A tryptophan on a strand of the molybdopterin synthase catalytic subunit is the most distinctive residue of the site examined here. The starting nanobody meets it with both framework and CDR3 side chains, and also reaches nearby helices that mix hydrophobic and basic residues. All structures and effects come from computer modelling, and none has been confirmed by experiment.

Target sequence: MSVELVNGPFDPWARLARAQANLTSQTQCGACAVFVGSMRDFNEGDAVNDMTLEHYPGMTERALSRIVAEAEERWPLGEALIAHRVGPITPGESIVLTAVWSAHREAAFAACRYLIEELKHRAPFWKKETLTAGGTRWVTRNTPAGDGTDQSAGASS

Starting nanobody: DVQLVESGGGLVQPGGSLRLSCAASGRTVSRYWLGWFRQAPGKEREFIGAIIPVLDGPYYAVSEKGRFTISRDNSKNTLYLQMNSLRPEDTAVYYCAAHGGIDYDDDDEPSQYWGQGTLVTVSS

Modelled complex:
């Protein structure tokens, strides 16, 4: 299975080791490229509490599987893997593991980079902040640079 | 800088129909998935469904029972929600949303945008 959604804390290193042990093309793959994304305890100088990643069954798996299939079409890969956390996440916990095995390092780096860049832009996750009082709300704006004015009606509930 | 404006809400009788529109504008909105959410009084915002450019056709929440249809007019950059056989429990503020991704490793944050919402009231 090249795509896994994880509903609780997961150990990306144990997951990677399991994938390596099950690799059917192991003797043909001289390279493995890995990216692990973790939740930081700050964002632009602000302290960050927990967050929750919501996803929608069926839609999420199809989107992630298509991203993997695109990488496999572009590069000669032995295996490709995405394991992605959903639900509540606390700082320091892993969010995502991407791993690619290939005969040579060039394809491994390129495909691994492709997986994480396409996940960043196309994965259908919704971020909610955990409020100090124990509630949640939807993130109302994610302006990466420039004018940070939020004109959406995003509200606490 | 995606901006979303919903319209088409109002009062409708049970069994009636209503069509909501969401006019979307901004750079690169074509890469963003667009969806509908609603929030009934005293409840959390719930997902209805979405159109994702990389996938074929609209996707609906598992709880959706086929009364709603999502469509998109690319020439007008407008997302629609057709609601049929409306019930009093469909009373809610309906929100259009756009989502451009999630940040895994730095402050180049995923873009999540919401409209201001349009009220739908289903009442006798």

Numbering is sequential along each chain and follows no antibody scheme. At the start, the tryptophan, target W126, is surrounded by binder W33, F37, A97, H99, Q112 and W114. Every mutation is made in the binder, and each design is compared with its parent, the best design up to that point.

W33→N, in CDR1, is predicted to stabilize the complex. The original indole rests against target P124 and W126. The asparagine keeps the P124 contact and hydrogen bonds to the backbone of target R122, while both this position and binder W114 lose touch with W126. The new bond plausibly outweighs the lost aromatic packing. This design becomes the parent.

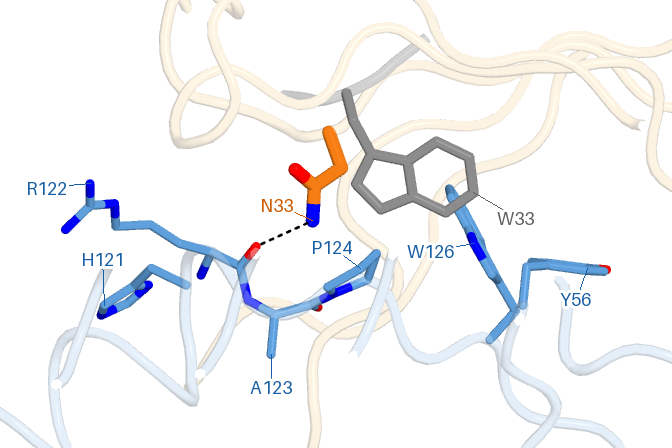
W33→N is shown with the old side chain in gray, the new one in orange and target residues, including R122, P124 and W126, in blue. These views use one predicted model apiece and draw its polar contacts as dashes; the text follows the consensus of the predictions, so the two can differ.

Y59→F, in CDR2, has an essentially neutral predicted effect. Both rings lie against target M59. The phenylalanine also touches target Y56, and binder H99 gains a hydrogen bond to the backbone of target F125, but neither brings a net benefit. The hydroxyl appears dispensable, and the parent is unchanged.

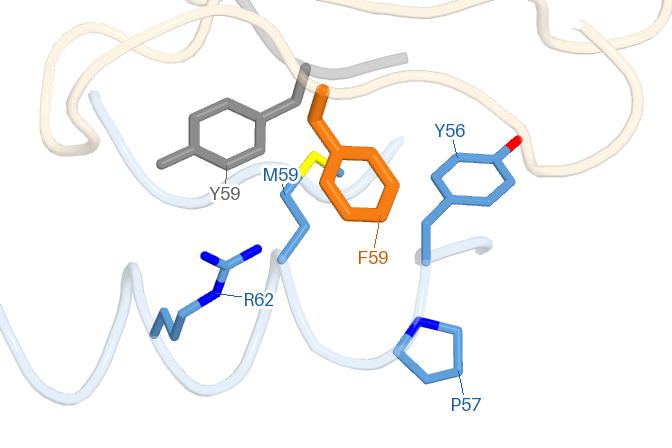
Y59→F is shown with target Y56, P57, M59 and R62.

N33→Y combined with Y104→L is strongly disfavored by the calculation. Y33 preserves the contacts with target R122 and P124 and adds packing on R122 and A123. In CDR3, Y104 sits among target F35, I95, V96, I116 and K120 and hydrogen bonds to H84, whereas leucine reaches only V96 and I116. Binder L55 also loses target M59. An underfilled pocket lacking its hydrogen bond is the likeliest cause, although the two mutations are not separated. Neither is kept.

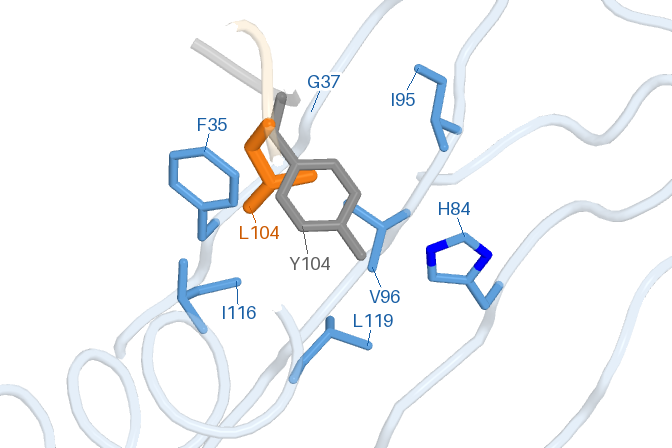
Y104→L is shown among target F35, H84, I95, V96 and I116.

The predicted effect of pairing N33→Y with L55→Y is negative. Y33 again bonds to the backbone of target R122. In CDR2, L55 touches target M59, R62 and A63, and the larger tyrosine gives up A63. The nanobody shifts on the target, and binder V54 loses target R66. Added bulk may unseat CDR2 from the helix, but either mutation could be responsible, and both are dropped.

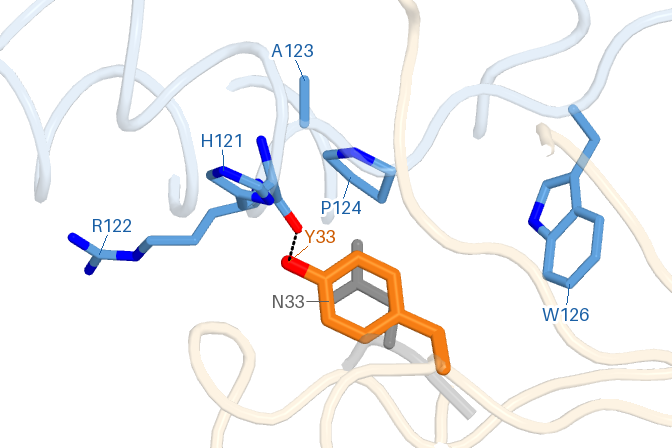
N33→Y is shown beside target H121, R122, A123, P124 and W126.

V54→I, in CDR2, is favored by the calculation. Valine contacts target A63, R66 and R122. Isoleucine retains these, extends to I67 and forms a hydrogen bond from its backbone to R66, although binder Y104 loses target F35. The extra carbon seems to fill a nonpolar space bordered by the arginine stems. I54 joins N33 in the new parent.

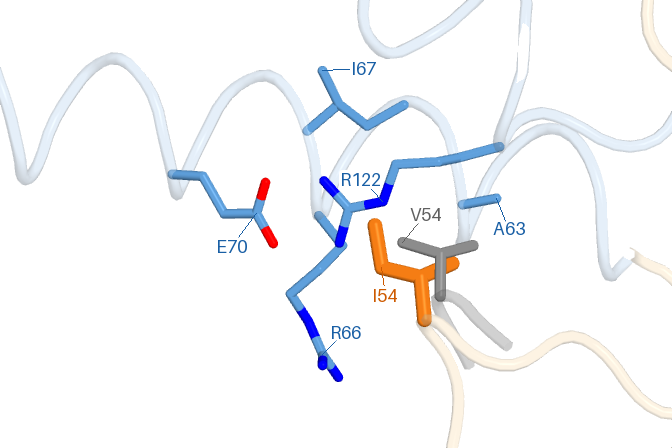
V54→I is shown with target A63, R66, I67, E70 and R122.

I54→E is predicted to destabilize the complex. Glutamate keeps only the packing against target R122, losing A63, I67 and both interactions with R66 as the binder changes position. The nearby arginines might seem to invite an acid, but a carboxylate is costly to bury and probably replaces a hydrocarbon poorly here. The parent keeps I54.

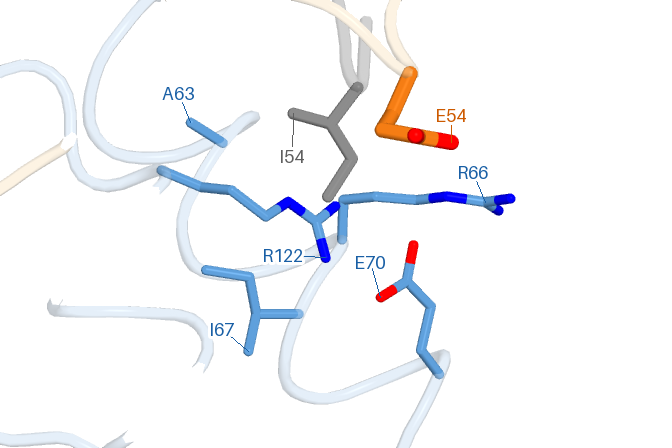
I54→E is shown with target A63, R66, I67, E70 and R122.

With I54→D, the predicted effect is also negative. Aspartate forms a salt bridge with target R122 and preserves the backbone hydrogen bond to R66, but no longer packs against A63, R66 or I67. Binder L55 loses target M59 as well. Even a formed ion pair apparently fails to repay the lost packing, and the mutation is set aside.

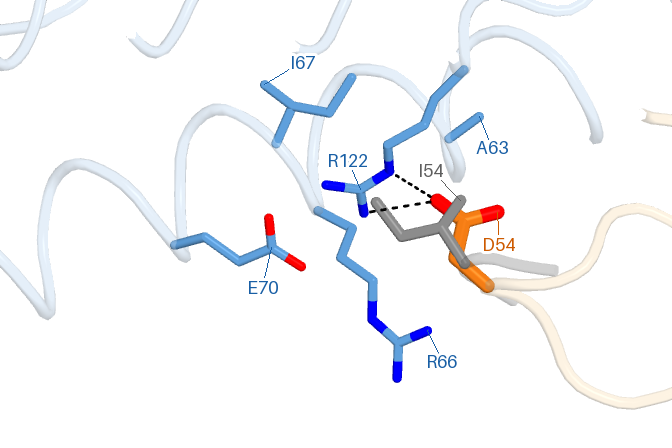
I54→D is shown near target A63, R66, I67 and R122.

G101→K, in CDR3, leaves the predicted stability about the same. Glycine only grazes target K120 and A123. Lysine lies along K120 and H121, and binder A97 gains contact with target W126, but the new positive charge sits close to that of K120. Packing and repulsion may cancel. G101 stays.

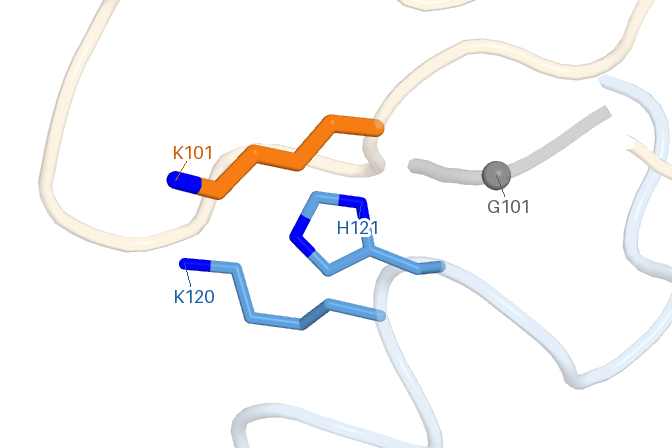
G101→K is shown with target K120 and H121, with the old binder superimposed on the new pose.

The calculation neither favors nor disfavors Y59→L. In this parent, the tyrosine touches target M59 and hydrogen bonds to the backbone of P57. Leucine holds only M59, the binding orientation moves, and binder D107 loses its salt bridge with target R40. These polar contacts seem to contribute little, and the parent stands.

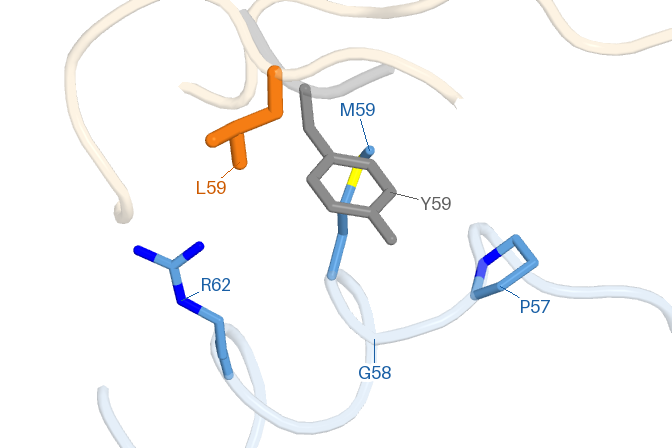
Y59→L is shown beside target P57, G58, M59 and R62.

I52→P, in CDR2, has a negative predicted effect. The contacts do not explain it: proline touches target M59 and P124 as isoleucine does, while binder D56 gains a salt bridge with target R66 and binder Y104 regains target F35. Proline restricts the backbone and lacks an amide hydrogen, so the cost may lie in the loop itself. I52 is retained.

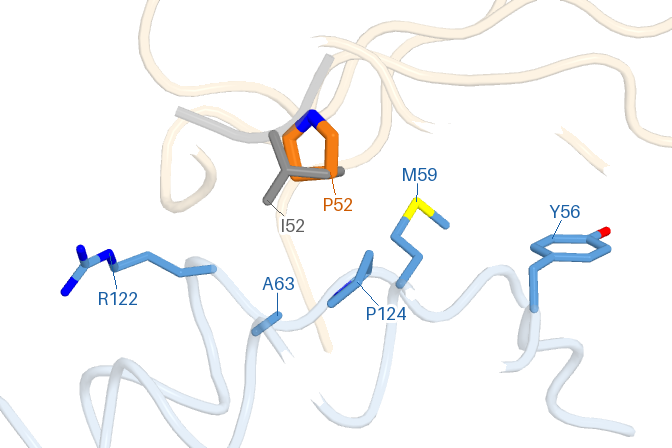
I52→P is shown with target Y56, M59, A63, R122 and P124.

H99→K, in CDR3, makes no appreciable difference to the prediction. Although the histidine contacts target F125 and W126 in the starting design, in this parent it merely brushes H121, and lysine does the same. Exchanging one loosely engaged polar residue for another presumably matters little, and the mutation is not adopted.

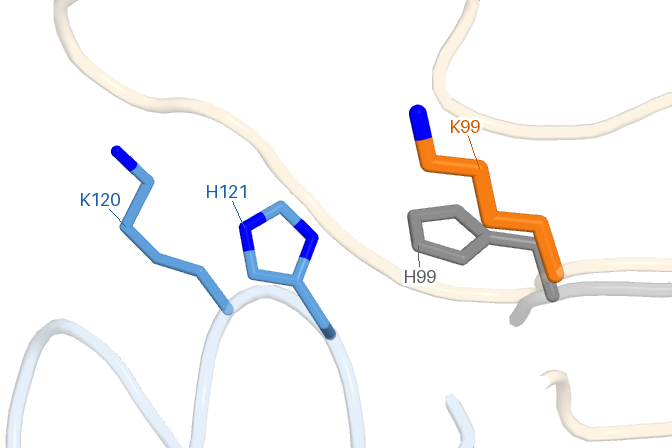
H99→K is shown next to target K120 and H121.

I54→Q is disfavored by the calculation. Glutamine stays against target A63, R66 and R122 and hydrogen bonds to the A63 backbone, but loses I67 and the bond to R66. Binder I52 and L55 also part from target P124 and M59, respectively. Because this neutral residue falls short along with both acids, the shared problem is probably polarity and lost hydrophobic contact, rather than charge alone. The parent is unchanged.

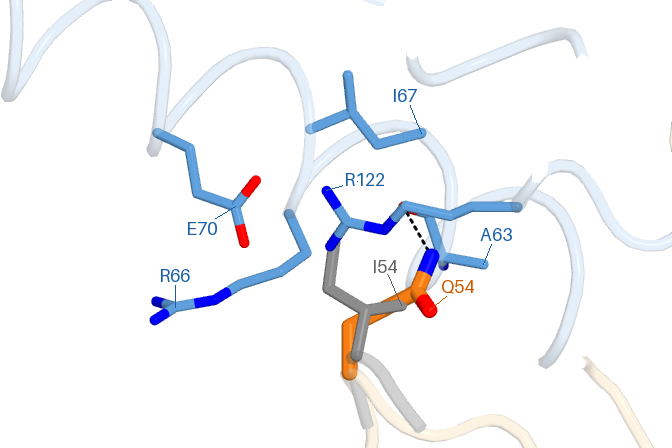
I54→Q is shown among target A63, R66, I67, E70 and R122.

Together, L55→F and S111→T are predicted to destabilize the complex. Phenylalanine meets the same target residues as leucine, namely M59, R62 and A63. In CDR3, S111 is only marginally in contact with target K127, while threonine rests on K120. Binder A97 and H99 gain contacts with target W126 and P124, respectively, and binder G101 forms a backbone hydrogen bond with target K120. These gains leave the outcome unexplained, and it cannot be assigned to either mutation. Neither is carried forward.

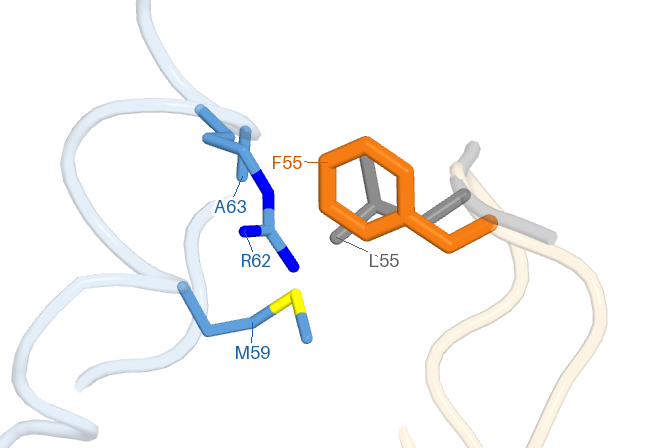
L55→F is shown against target M59, R62 and A63.

For I102→W, in CDR3, the predicted effect is roughly neutral. Isoleucine contacts target L53, whereas the indole reaches M51, I95 and K127, and binder Q112 loses its packing on target W126. The larger residue appears to trade one set of contacts for another of similar value, and I102 remains.

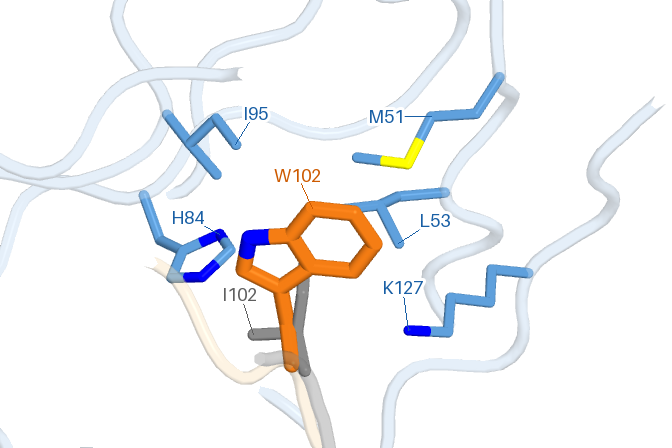
I102→W is shown with target M51, L53, H84, I95 and K127.

Y59→R combined with H99→F is predicted to stabilize the complex. Arginine keeps the contact with target M59 but gives up the hydrogen bond to the P57 backbone. Phenylalanine settles against target P124 and W126, whereas histidine only skims H121. Elsewhere, binder R31 gains target H121, and target Y56 gains packing from binder A61 and a hydrogen bond with the backbone of binder V62. Binder I52 loses target P124, and binder Y104 loses target L119. Nonpolar packing by F99 is a plausible source of the gain, but neither mutation is tested alone. Both are kept.

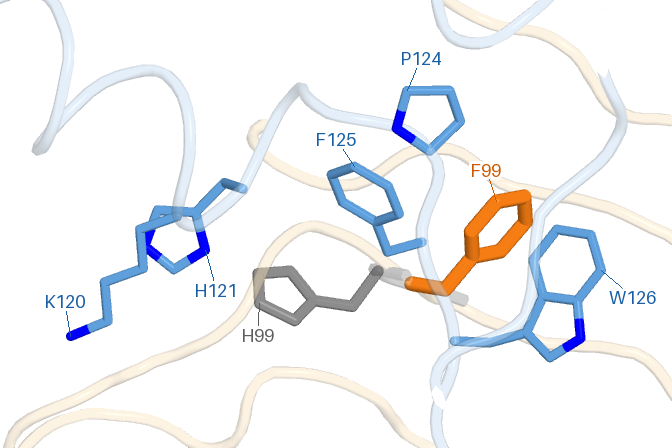
H99→F is shown with target K120, H121, P124, F125 and W126.

The best design overall carries W33→N, V54→I, Y59→R and H99→F. The calculation strongly favors it over the start, and its interface is predicted with confidence.

Final nanobody: DVQLVESGGGLVQPGGSLRLSCAASGRTVSRYNLGWFRQAPGKEREFIGAIIPILDGPRYAVSEKGRFTISRDNSKNTLYLQMNSLRPEDTAVYYCAAFGGIDYDDDDEPSQYWGQGTLVTVSS

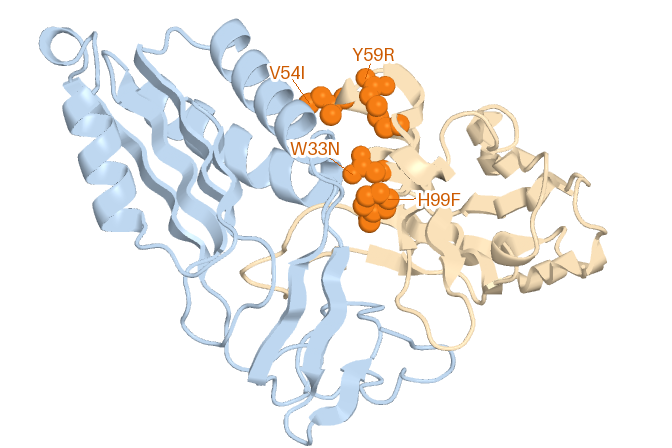
The final complex is shown with the target in pale blue, the binder in pale orange and the side chains that differ from the start as orange spheres.

Against this target, the predictions favor a binder that covers three largely nonpolar patches and hydrogen bonds to the backbone beside them. Around target P124 and W126, the best design places aromatic rings at binder positions 37, 47 and 99, with the support for F99 coming only alongside R59. Next to this patch, asparagine is preferred to tryptophan at binder position 33, where it bonds to the target R122 backbone, and binder G100, G101 and Q112 bond to other stretches of target main chain. On the helix bearing target A63, R66 and I67, the preference is for a branched aliphatic residue at binder position 54, with isoleucine the best of those tried, flanked by I52 and L55. The pocket formed by target F35, H84, I95, V96 and I116 appears to suit binder Y104, a large ring with a hydrogen-bonding tip.

Binder position 59 accepts varied side chains, all of which touch target M59, and positions 101 and 102 tolerate the larger residues tried without benefit. The predictions argue against acidic or polar residues at position 54, despite the neighboring target arginines, and against proline at 52. On the less direct evidence of paired mutations, they also discourage tyrosine at 33, aromatic rings at 55 and shrinking Y104 to leucine.